# Varying a minibinder against a nucleotidyl transferase domain protein

The target is a polymerase nucleotidyl transferase domain-containing protein. Its site spans strands, helices and loops, mixing charged side chains with hydrophobic patches.

Target sequence: MKVDLTSLMAELKEGLQTLYGDRLKGLYLFGSYARHEADEESDVDVLVVLDRVDNYSQEIDRTGQMVSVLSLEHGVTISRVFATEQRWLEDQTMFFLNVREEAVPV

Starting minibinder, 63 residues: MKKYEELSREERKKLFKNFPKITEFFKKKGINGLTEDDMVDISEAYLDSPKYKELAKEILKSA

Co-folded model of the target and the binder:
Amino acid sequence: MKVDLTSLMAELKEGLQTLYGDRLKGLYLFGSYARHEADEESDVDVLVVLDRVDNYSQEIDRTGQMVSVLSLEHGVTISRVFATEQRWLEDQTMFFLNVREEAVPV
Amino acid sequence: MKKYEELSREERKKLFKNFPKITEFFKKKGINGLTEDDMVDISEAYLDSPKYKELAKEILKSA
């Protein structure tokens, strides 16, 4: 295991809290790292839950530099998916059902 | 040949419809059952993913 996941997640949460403040409603690890199936090439998949997402690309751009720095420092690719708190709590599509079942809170 | 990140939103939707390997990539991550618009949005999370980049190159090369 090349990545110190505990340290990475703590730094990611701190960076997101600085960027978003009260808008940040949750941060969750999902995907292969959450399932303990990750290999050397696996992305670190995270779900960033915000109060609202009016423009998805804007949230990608807003977090880009911070995520790039952490990815470089820890030697992994961080792939961040955004969702609103309403969808996280209430959406019944397969993706959200699966993530709520497997996700690890940060 | 265009790079994936140069594609319009509608061009990306066409790739999702016509190339099931893209759908399989996201399905392996548990990302399924979403609208095409959601899938285009979520695909931006993976623009820097080496596995996704290689897949996109293969698909655009064969198009």

All structures and binding outcomes here are computer predictions, with nothing measured in a laboratory. Each step mutates the parent, meaning the best design so far, which stays in place unless a variant outranks it.

## Step 1

Q: Binder Lys29 forms salt bridges with target Asp43 and Asp45, while binder Asp41 rests against target Tyr56. Is K29H+D41E expected to increase affinity?

A: No; a large decrease is expected, with no reliable bound structure. Histidine, shorter and mostly neutral, probably cannot replace lysine's bridges, though D41E may also hurt.

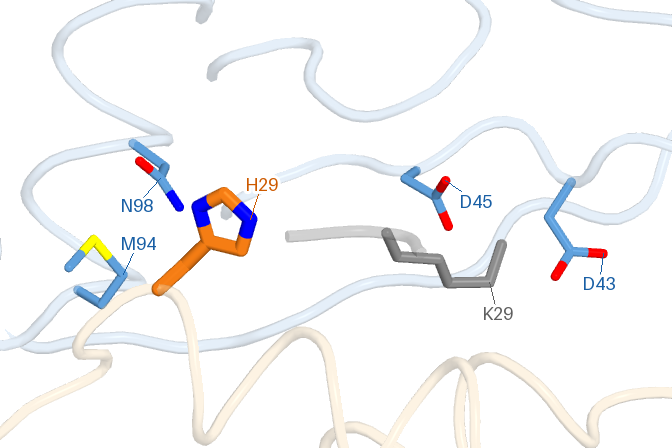
K29H laid onto the parent's pose, old side chain gray and new orange, with target Asp43, Asp45, Met94 and Asn98 blue. In every panel, a dashed line is a polar contact in that particular model; the discussion ignores those that don't recur across predictions.

## Step 2

Q: Binder Lys29 pairs with the target's aspartates, and binder Pro50 touches target Thr77. Should I expect K29E+P50T to leave binding intact, or change it?

A: Expect a change, much for the worse. The binder's placement becomes uncertain, plausibly because the aspartates repel glutamate.

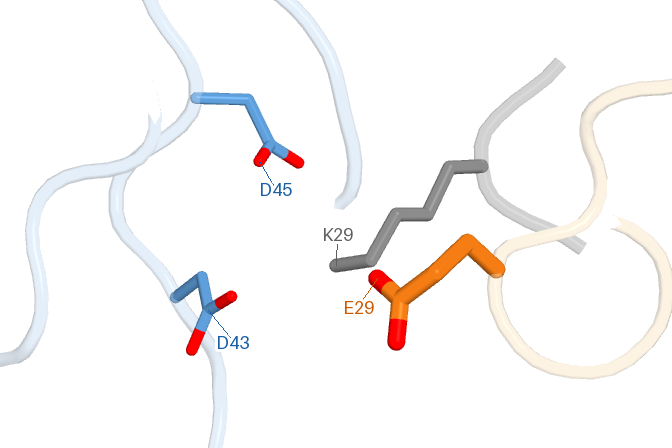
K29E with target Asp43 and Asp45.

## Step 3

Q: Binder Ser43 has no steady target contact, while binder Lys51 lies against target Glu41. For predicted binding, is S43A+K51E an upgrade or a downgrade?

A: A downgrade. No dependable complex emerges to show which mutation is responsible.

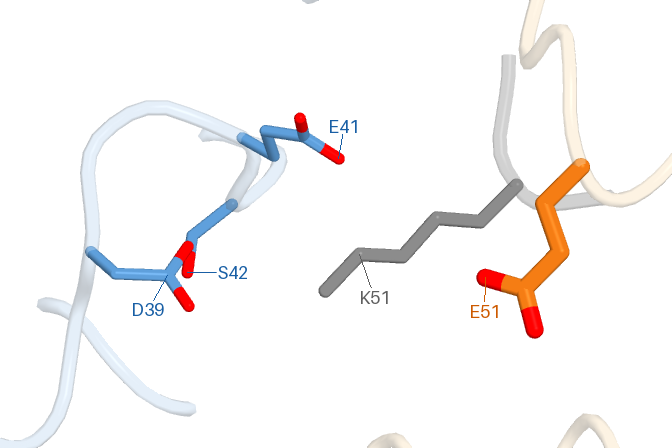
K51E with target Asp39, Glu41 and Ser42.

## Step 4

Q: Beside the bridging Lys29, binder Lys28 hydrogen-bonds through its backbone to target Arg35. Is K28E+K29Y expected to raise affinity?

A: No; a steep drop is expected, and the docking is unresolved. Removing two positive charges and adding a negative one likely suits this acidic patch poorly.

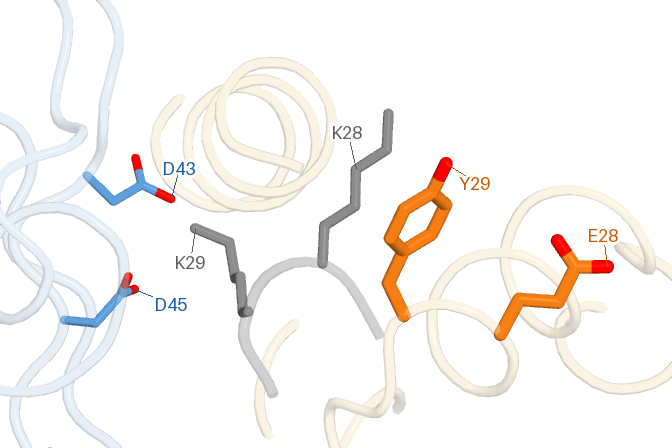
K28E+K29Y laid onto the parent's pose, with target Asp43 and Asp45.

## Step 5

Q: Binder Leu34 nestles against target Phe95, and binder Asp38 forms a salt bridge with target Arg87. Should I expect L34V+D38Y to preserve binding, or change it?

A: Expect much weaker binding, with no trustworthy pose. Valine may fall short of the ring, and tyrosine lacks the charge for the bridge.

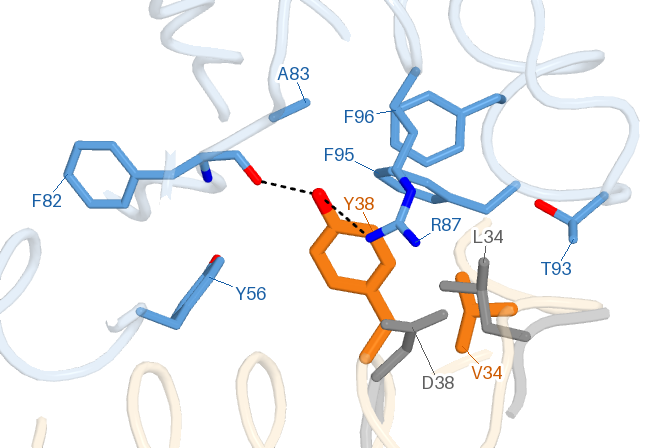
L34V+D38Y with target Tyr56, Phe82, Ala83, Arg87, Thr93, Phe95 and Phe96.

## Step 6

Q: Binder Gly33 grazes target Thr93, and binder Asp41 meets target Tyr56. Is G33Y+D41E a predicted upgrade or downgrade?

A: A large downgrade, leaving the contacts unknown. Tyrosine may crowd the binder's loop, although D41E also features in step 1's loss.

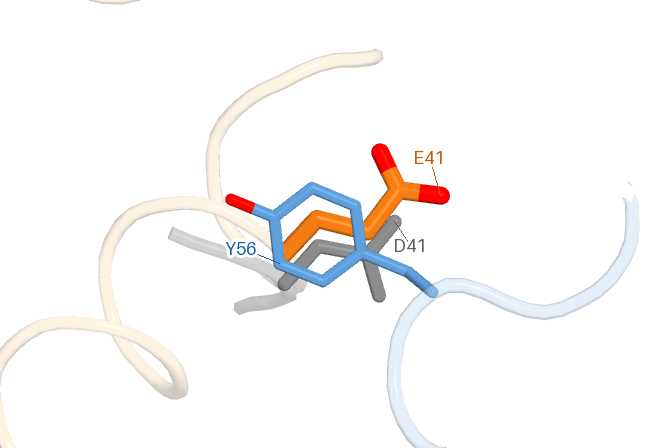
D41E with target Tyr56.

## Step 7

Q: Binder Asp38 pairs with target Arg87, and binder Lys51 touches target Glu41. Is D38R+K51R expected to increase affinity?

A: No; a large decrease is expected, without a settled complex. K51R keeps its charge, so the likelier cause is D38R turning attraction into repulsion.

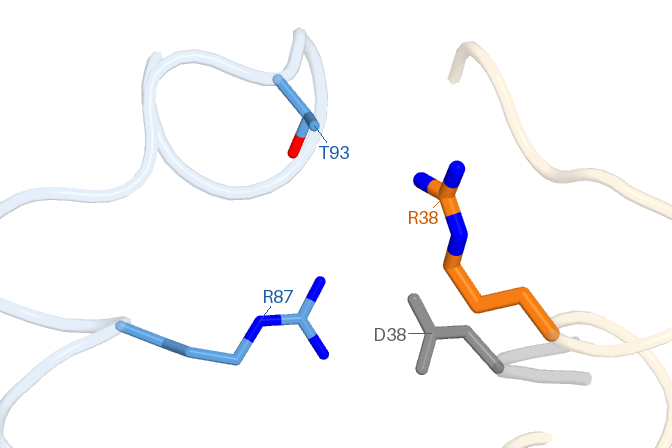
D38R laid onto the parent's pose, with target Arg87 and Thr93.

## Step 8

Q: Binder Lys29 bridges the target's aspartates; binder Glu44 hydrogen-bonds to target Ser57 and touches target Ile60. Should I expect K29N+E44H to leave binding intact, or alter it?

A: Expect a sharp turn for the worse, with no reliable pose. Losing lysine's charge is again a plausible cause, and histidine may also disrupt the bond to target Ser57.

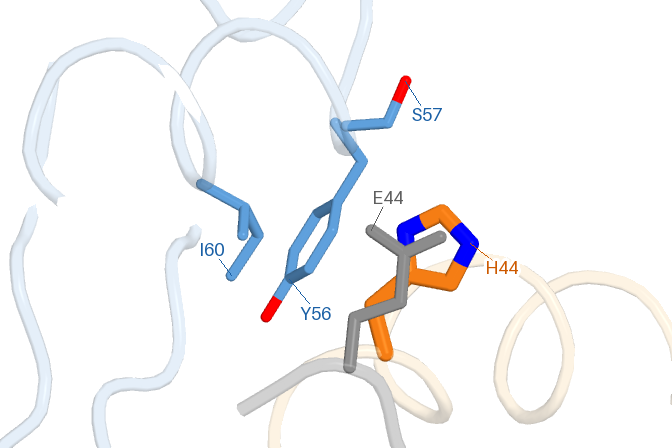
E44H with target Tyr56, Ser57 and Ile60.

## Step 9

Q: Binder Ala45 sits against target Arg80 and Val81, its backbone hydrogen-bonding to target Ser79. Binder Ala56 has no steady target contact. For modelled binding, is A45S+A56M an upgrade or a downgrade?

A: An upgrade, and the new parent. Binder Ser45 still touches target Val81 and hydrogen-bonds to target Tyr56 and the Arg80 backbone, while binder Glu44 loses target Ile60. The small hydroxyl may help by satisfying nearby polar groups, but Met56, though off the interface, could contribute.

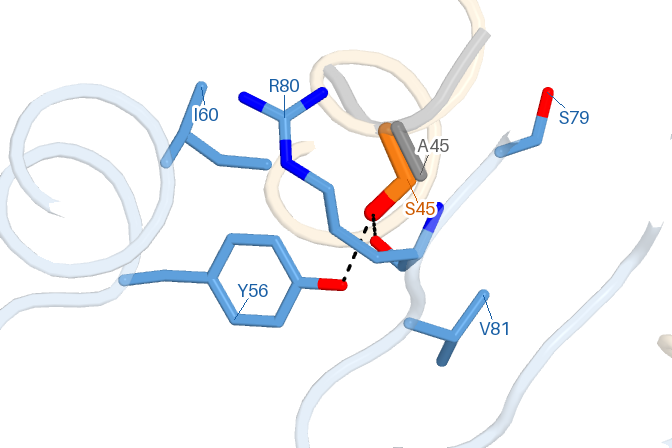
A45S with target Tyr56, Ile60, Ser79, Arg80 and Val81.

## Step 10

Q: Binder Asp48 brushes target Thr77, and binder Lys51 contacts target Glu41. Is D48N+K51E expected to increase affinity?

A: No; little change is expected. Asn48 keeps the light touch, while Glu51 loses contact. Lys51 therefore seems dispensable, casting suspicion on S43A in step 3.

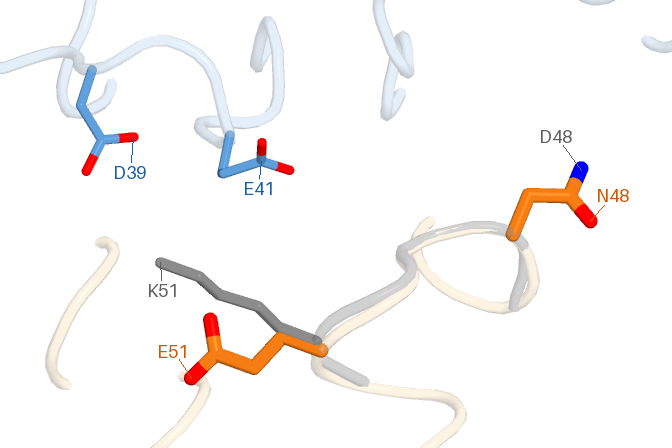
D48N+K51E with target Asp39 and Glu41.

## Step 11

Q: Binder Lys29 holds the target's aspartates, and binder Ser45 bonds to target Tyr56 and Arg80. Should I expect K29I+S45D to preserve binding, or change it?

A: Expect a severe loss, with the binder's position undetermined. Isoleucine cannot form salt bridges, and aspartate may bury a charge in a tight space.

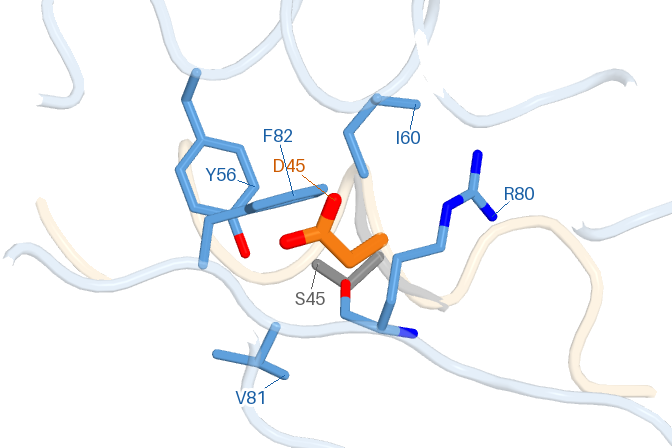
S45D laid onto the parent's pose, with target Tyr56, Ile60, Arg80, Val81 and Phe82.

## Step 12

Q: Binder Gly30 skims target Phe95 and Asn98, while binder Ile42 presses on target Val81. Is G30I+I42D a predicted upgrade or downgrade?

A: A large downgrade, with no convincing complex. Aspartate probably spoils a hydrophobic contact, and branched isoleucine may strain the loop.

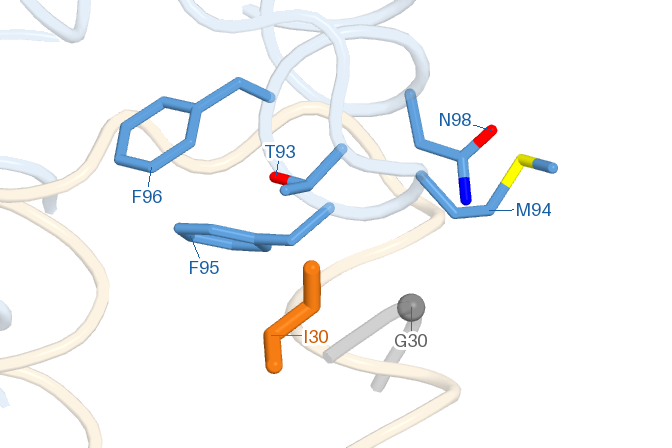
G30I laid onto the parent's pose, with target Thr93, Met94, Phe95, Phe96 and Asn98.

## Step 13

Q: Binder Gly30 lightly touches target Phe95 and Asn98, and binder Lys51 meets target Glu41. Is G30N+K51E expected to raise affinity?

A: No; about the same affinity is expected. Asn30 adds only glancing contacts with target Arg35 and Glu102. Glu51 disengages, binder Pro50 leaves target Thr77, and binder Lys29 loses target Asp45, so its bridge to target Asp43 may suffice here.

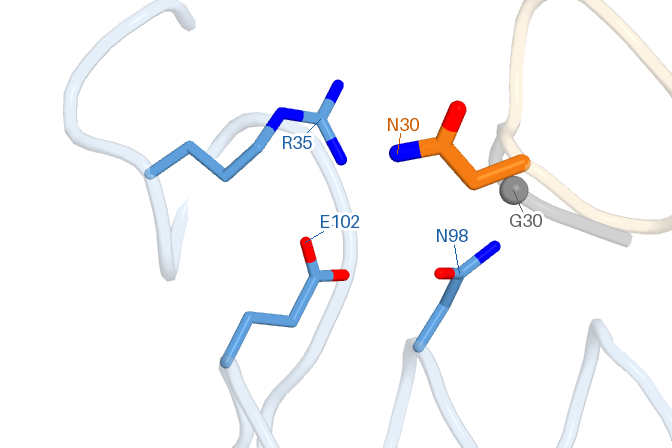
G30N with target Arg35, Asn98 and Glu102.

## Step 14

Q: Binder Asn32 touches target Met94 and shares a backbone hydrogen bond with target Phe95; binder Ser45 bonds to target Tyr56 and Arg80. Should I expect N32T+S45A to leave binding intact, or change it?

A: Expect it to stay essentially intact. Thr32 keeps asparagine's contacts and Ala45 recovers its original ones. Binder Glu44 regains target Ile60, and binder Gly30's backbone bonds to target Asn98. Either serine's hydroxyl matters little or these changes offset its loss.

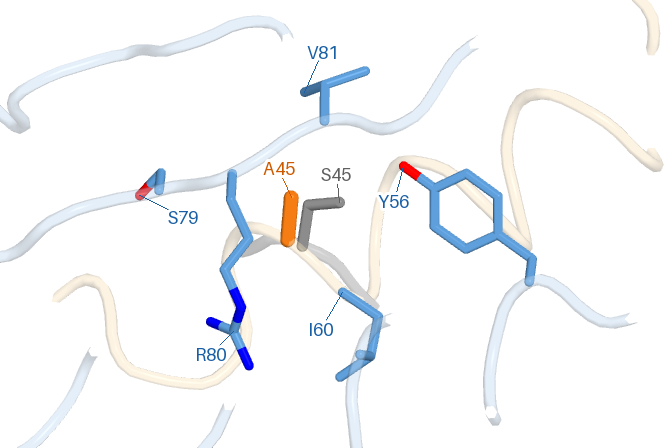
S45A with target Tyr56, Ile60, Ser79, Arg80 and Val81.

## Step 15

Q: Binder Asp41 contacts target Tyr56; binder Tyr46 hydrogen-bonds to target Asp45 and covers target Ser79 and Val81. For predicted binding, is D41W+Y46H an upgrade or a downgrade?

A: A large downgrade, with unresolved contacts. Histidine probably lacks tyrosine's reach, and tryptophan may be too bulky.

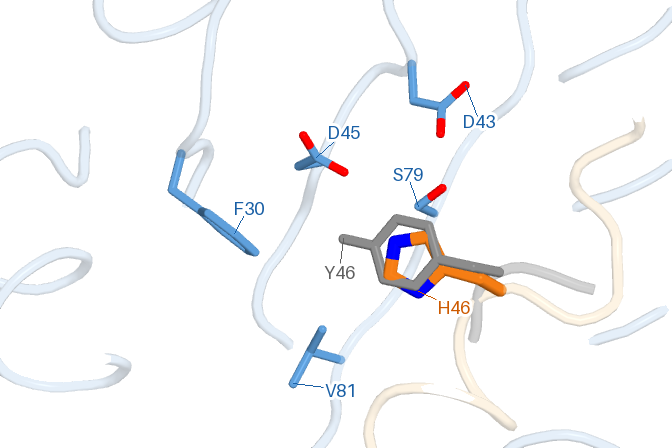
Y46H with target Phe30, Asp43, Asp45, Ser79 and Val81.

## Step 16

Q: Binder Asn32 engages target Met94 and the Phe95 backbone, while binder Tyr52 has no steady target contact. Is N32T+Y52F expected to increase affinity?

A: Yes, an increase is expected, and this becomes the parent. Thr32 preserves those contacts, Phe52 stays off the interface, and binder Leu34 gains target Thr93. The loop may sit better, but the contacts do not reveal which mutation helps.

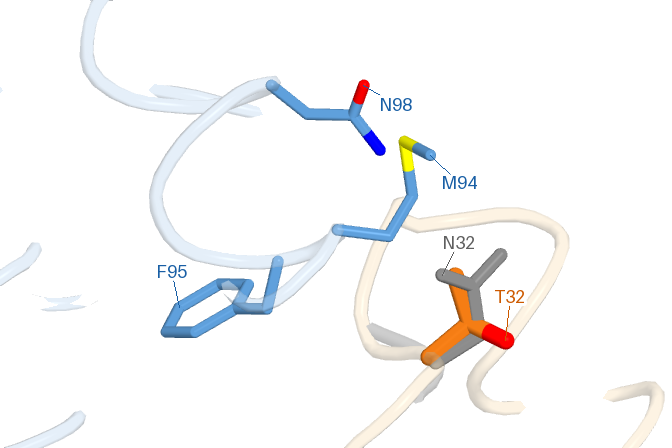
N32T with target Met94, Phe95 and Asn98.

## Step 17

Q: Binder Gly30 only grazes target Phe95 and Asn98, and binder Ala63 has no lasting target contact. Should I expect G30R+A63V to leave binding intact, or change it?

A: Expect a change for the better; both mutations are kept. Arg30 forms a salt bridge with target Glu102 and lies along target Arg35 and Asn98, while binder Glu44 gains target Tyr56. The bridge plausibly outweighs repulsion from Arg35, though an indirect effect of Val63, still without steady contact, remains possible.

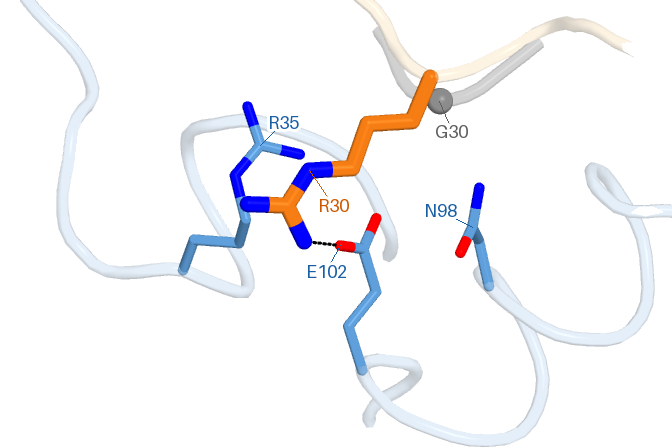
G30R with target Arg35, Asn98 and Glu102.

## What this target wants

The best design carries G30R+N32T+A45S+Y52F+A56M+A63V and is predicted to bind far better than the start.

Final sequence: MKKYEELSREERKKLFKNFPKITEFFKKKRITGLTEDDMVDISESYLDSPKFKELMKEILKSV

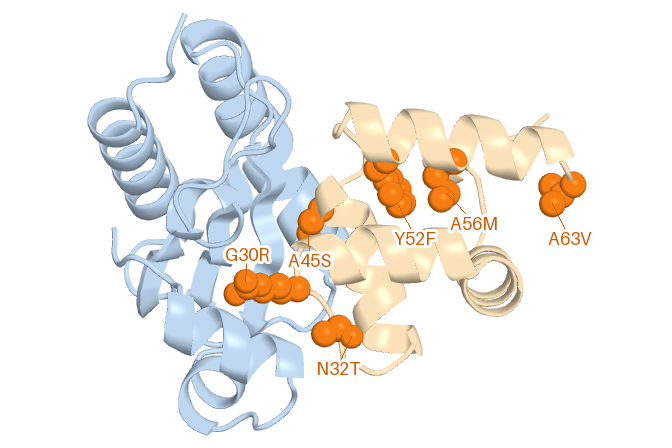
The final complex, target pale blue and binder pale orange, with side chains that differ from the start as orange spheres.

The predictions favor complementary charges on the binder: lysine at 29 for target Asp43 and Asp45, arginine at 30 for target Glu102, and aspartate at 38 for target Arg87. They also favor hydrophobic side chains at binder positions 31 and 34 around target Phe95, and at 42 against target Val81.

Along the binder's third helix, the preferred pattern has Asp41 beside target Tyr56, Glu44 bonding to target Ser57, a small serine or alanine at 45, and Tyr46 reaching target Asp45. Binder position 32 bonds through its backbone and accepts asparagine or threonine.

Because the mutations come in pairs, individual roles remain inferences. The predictions argue most consistently against replacing binder Lys29, and also against replacing binder Asp38 or Asp41, putting charge at 42 or 45, or shortening Leu34 or Tyr46.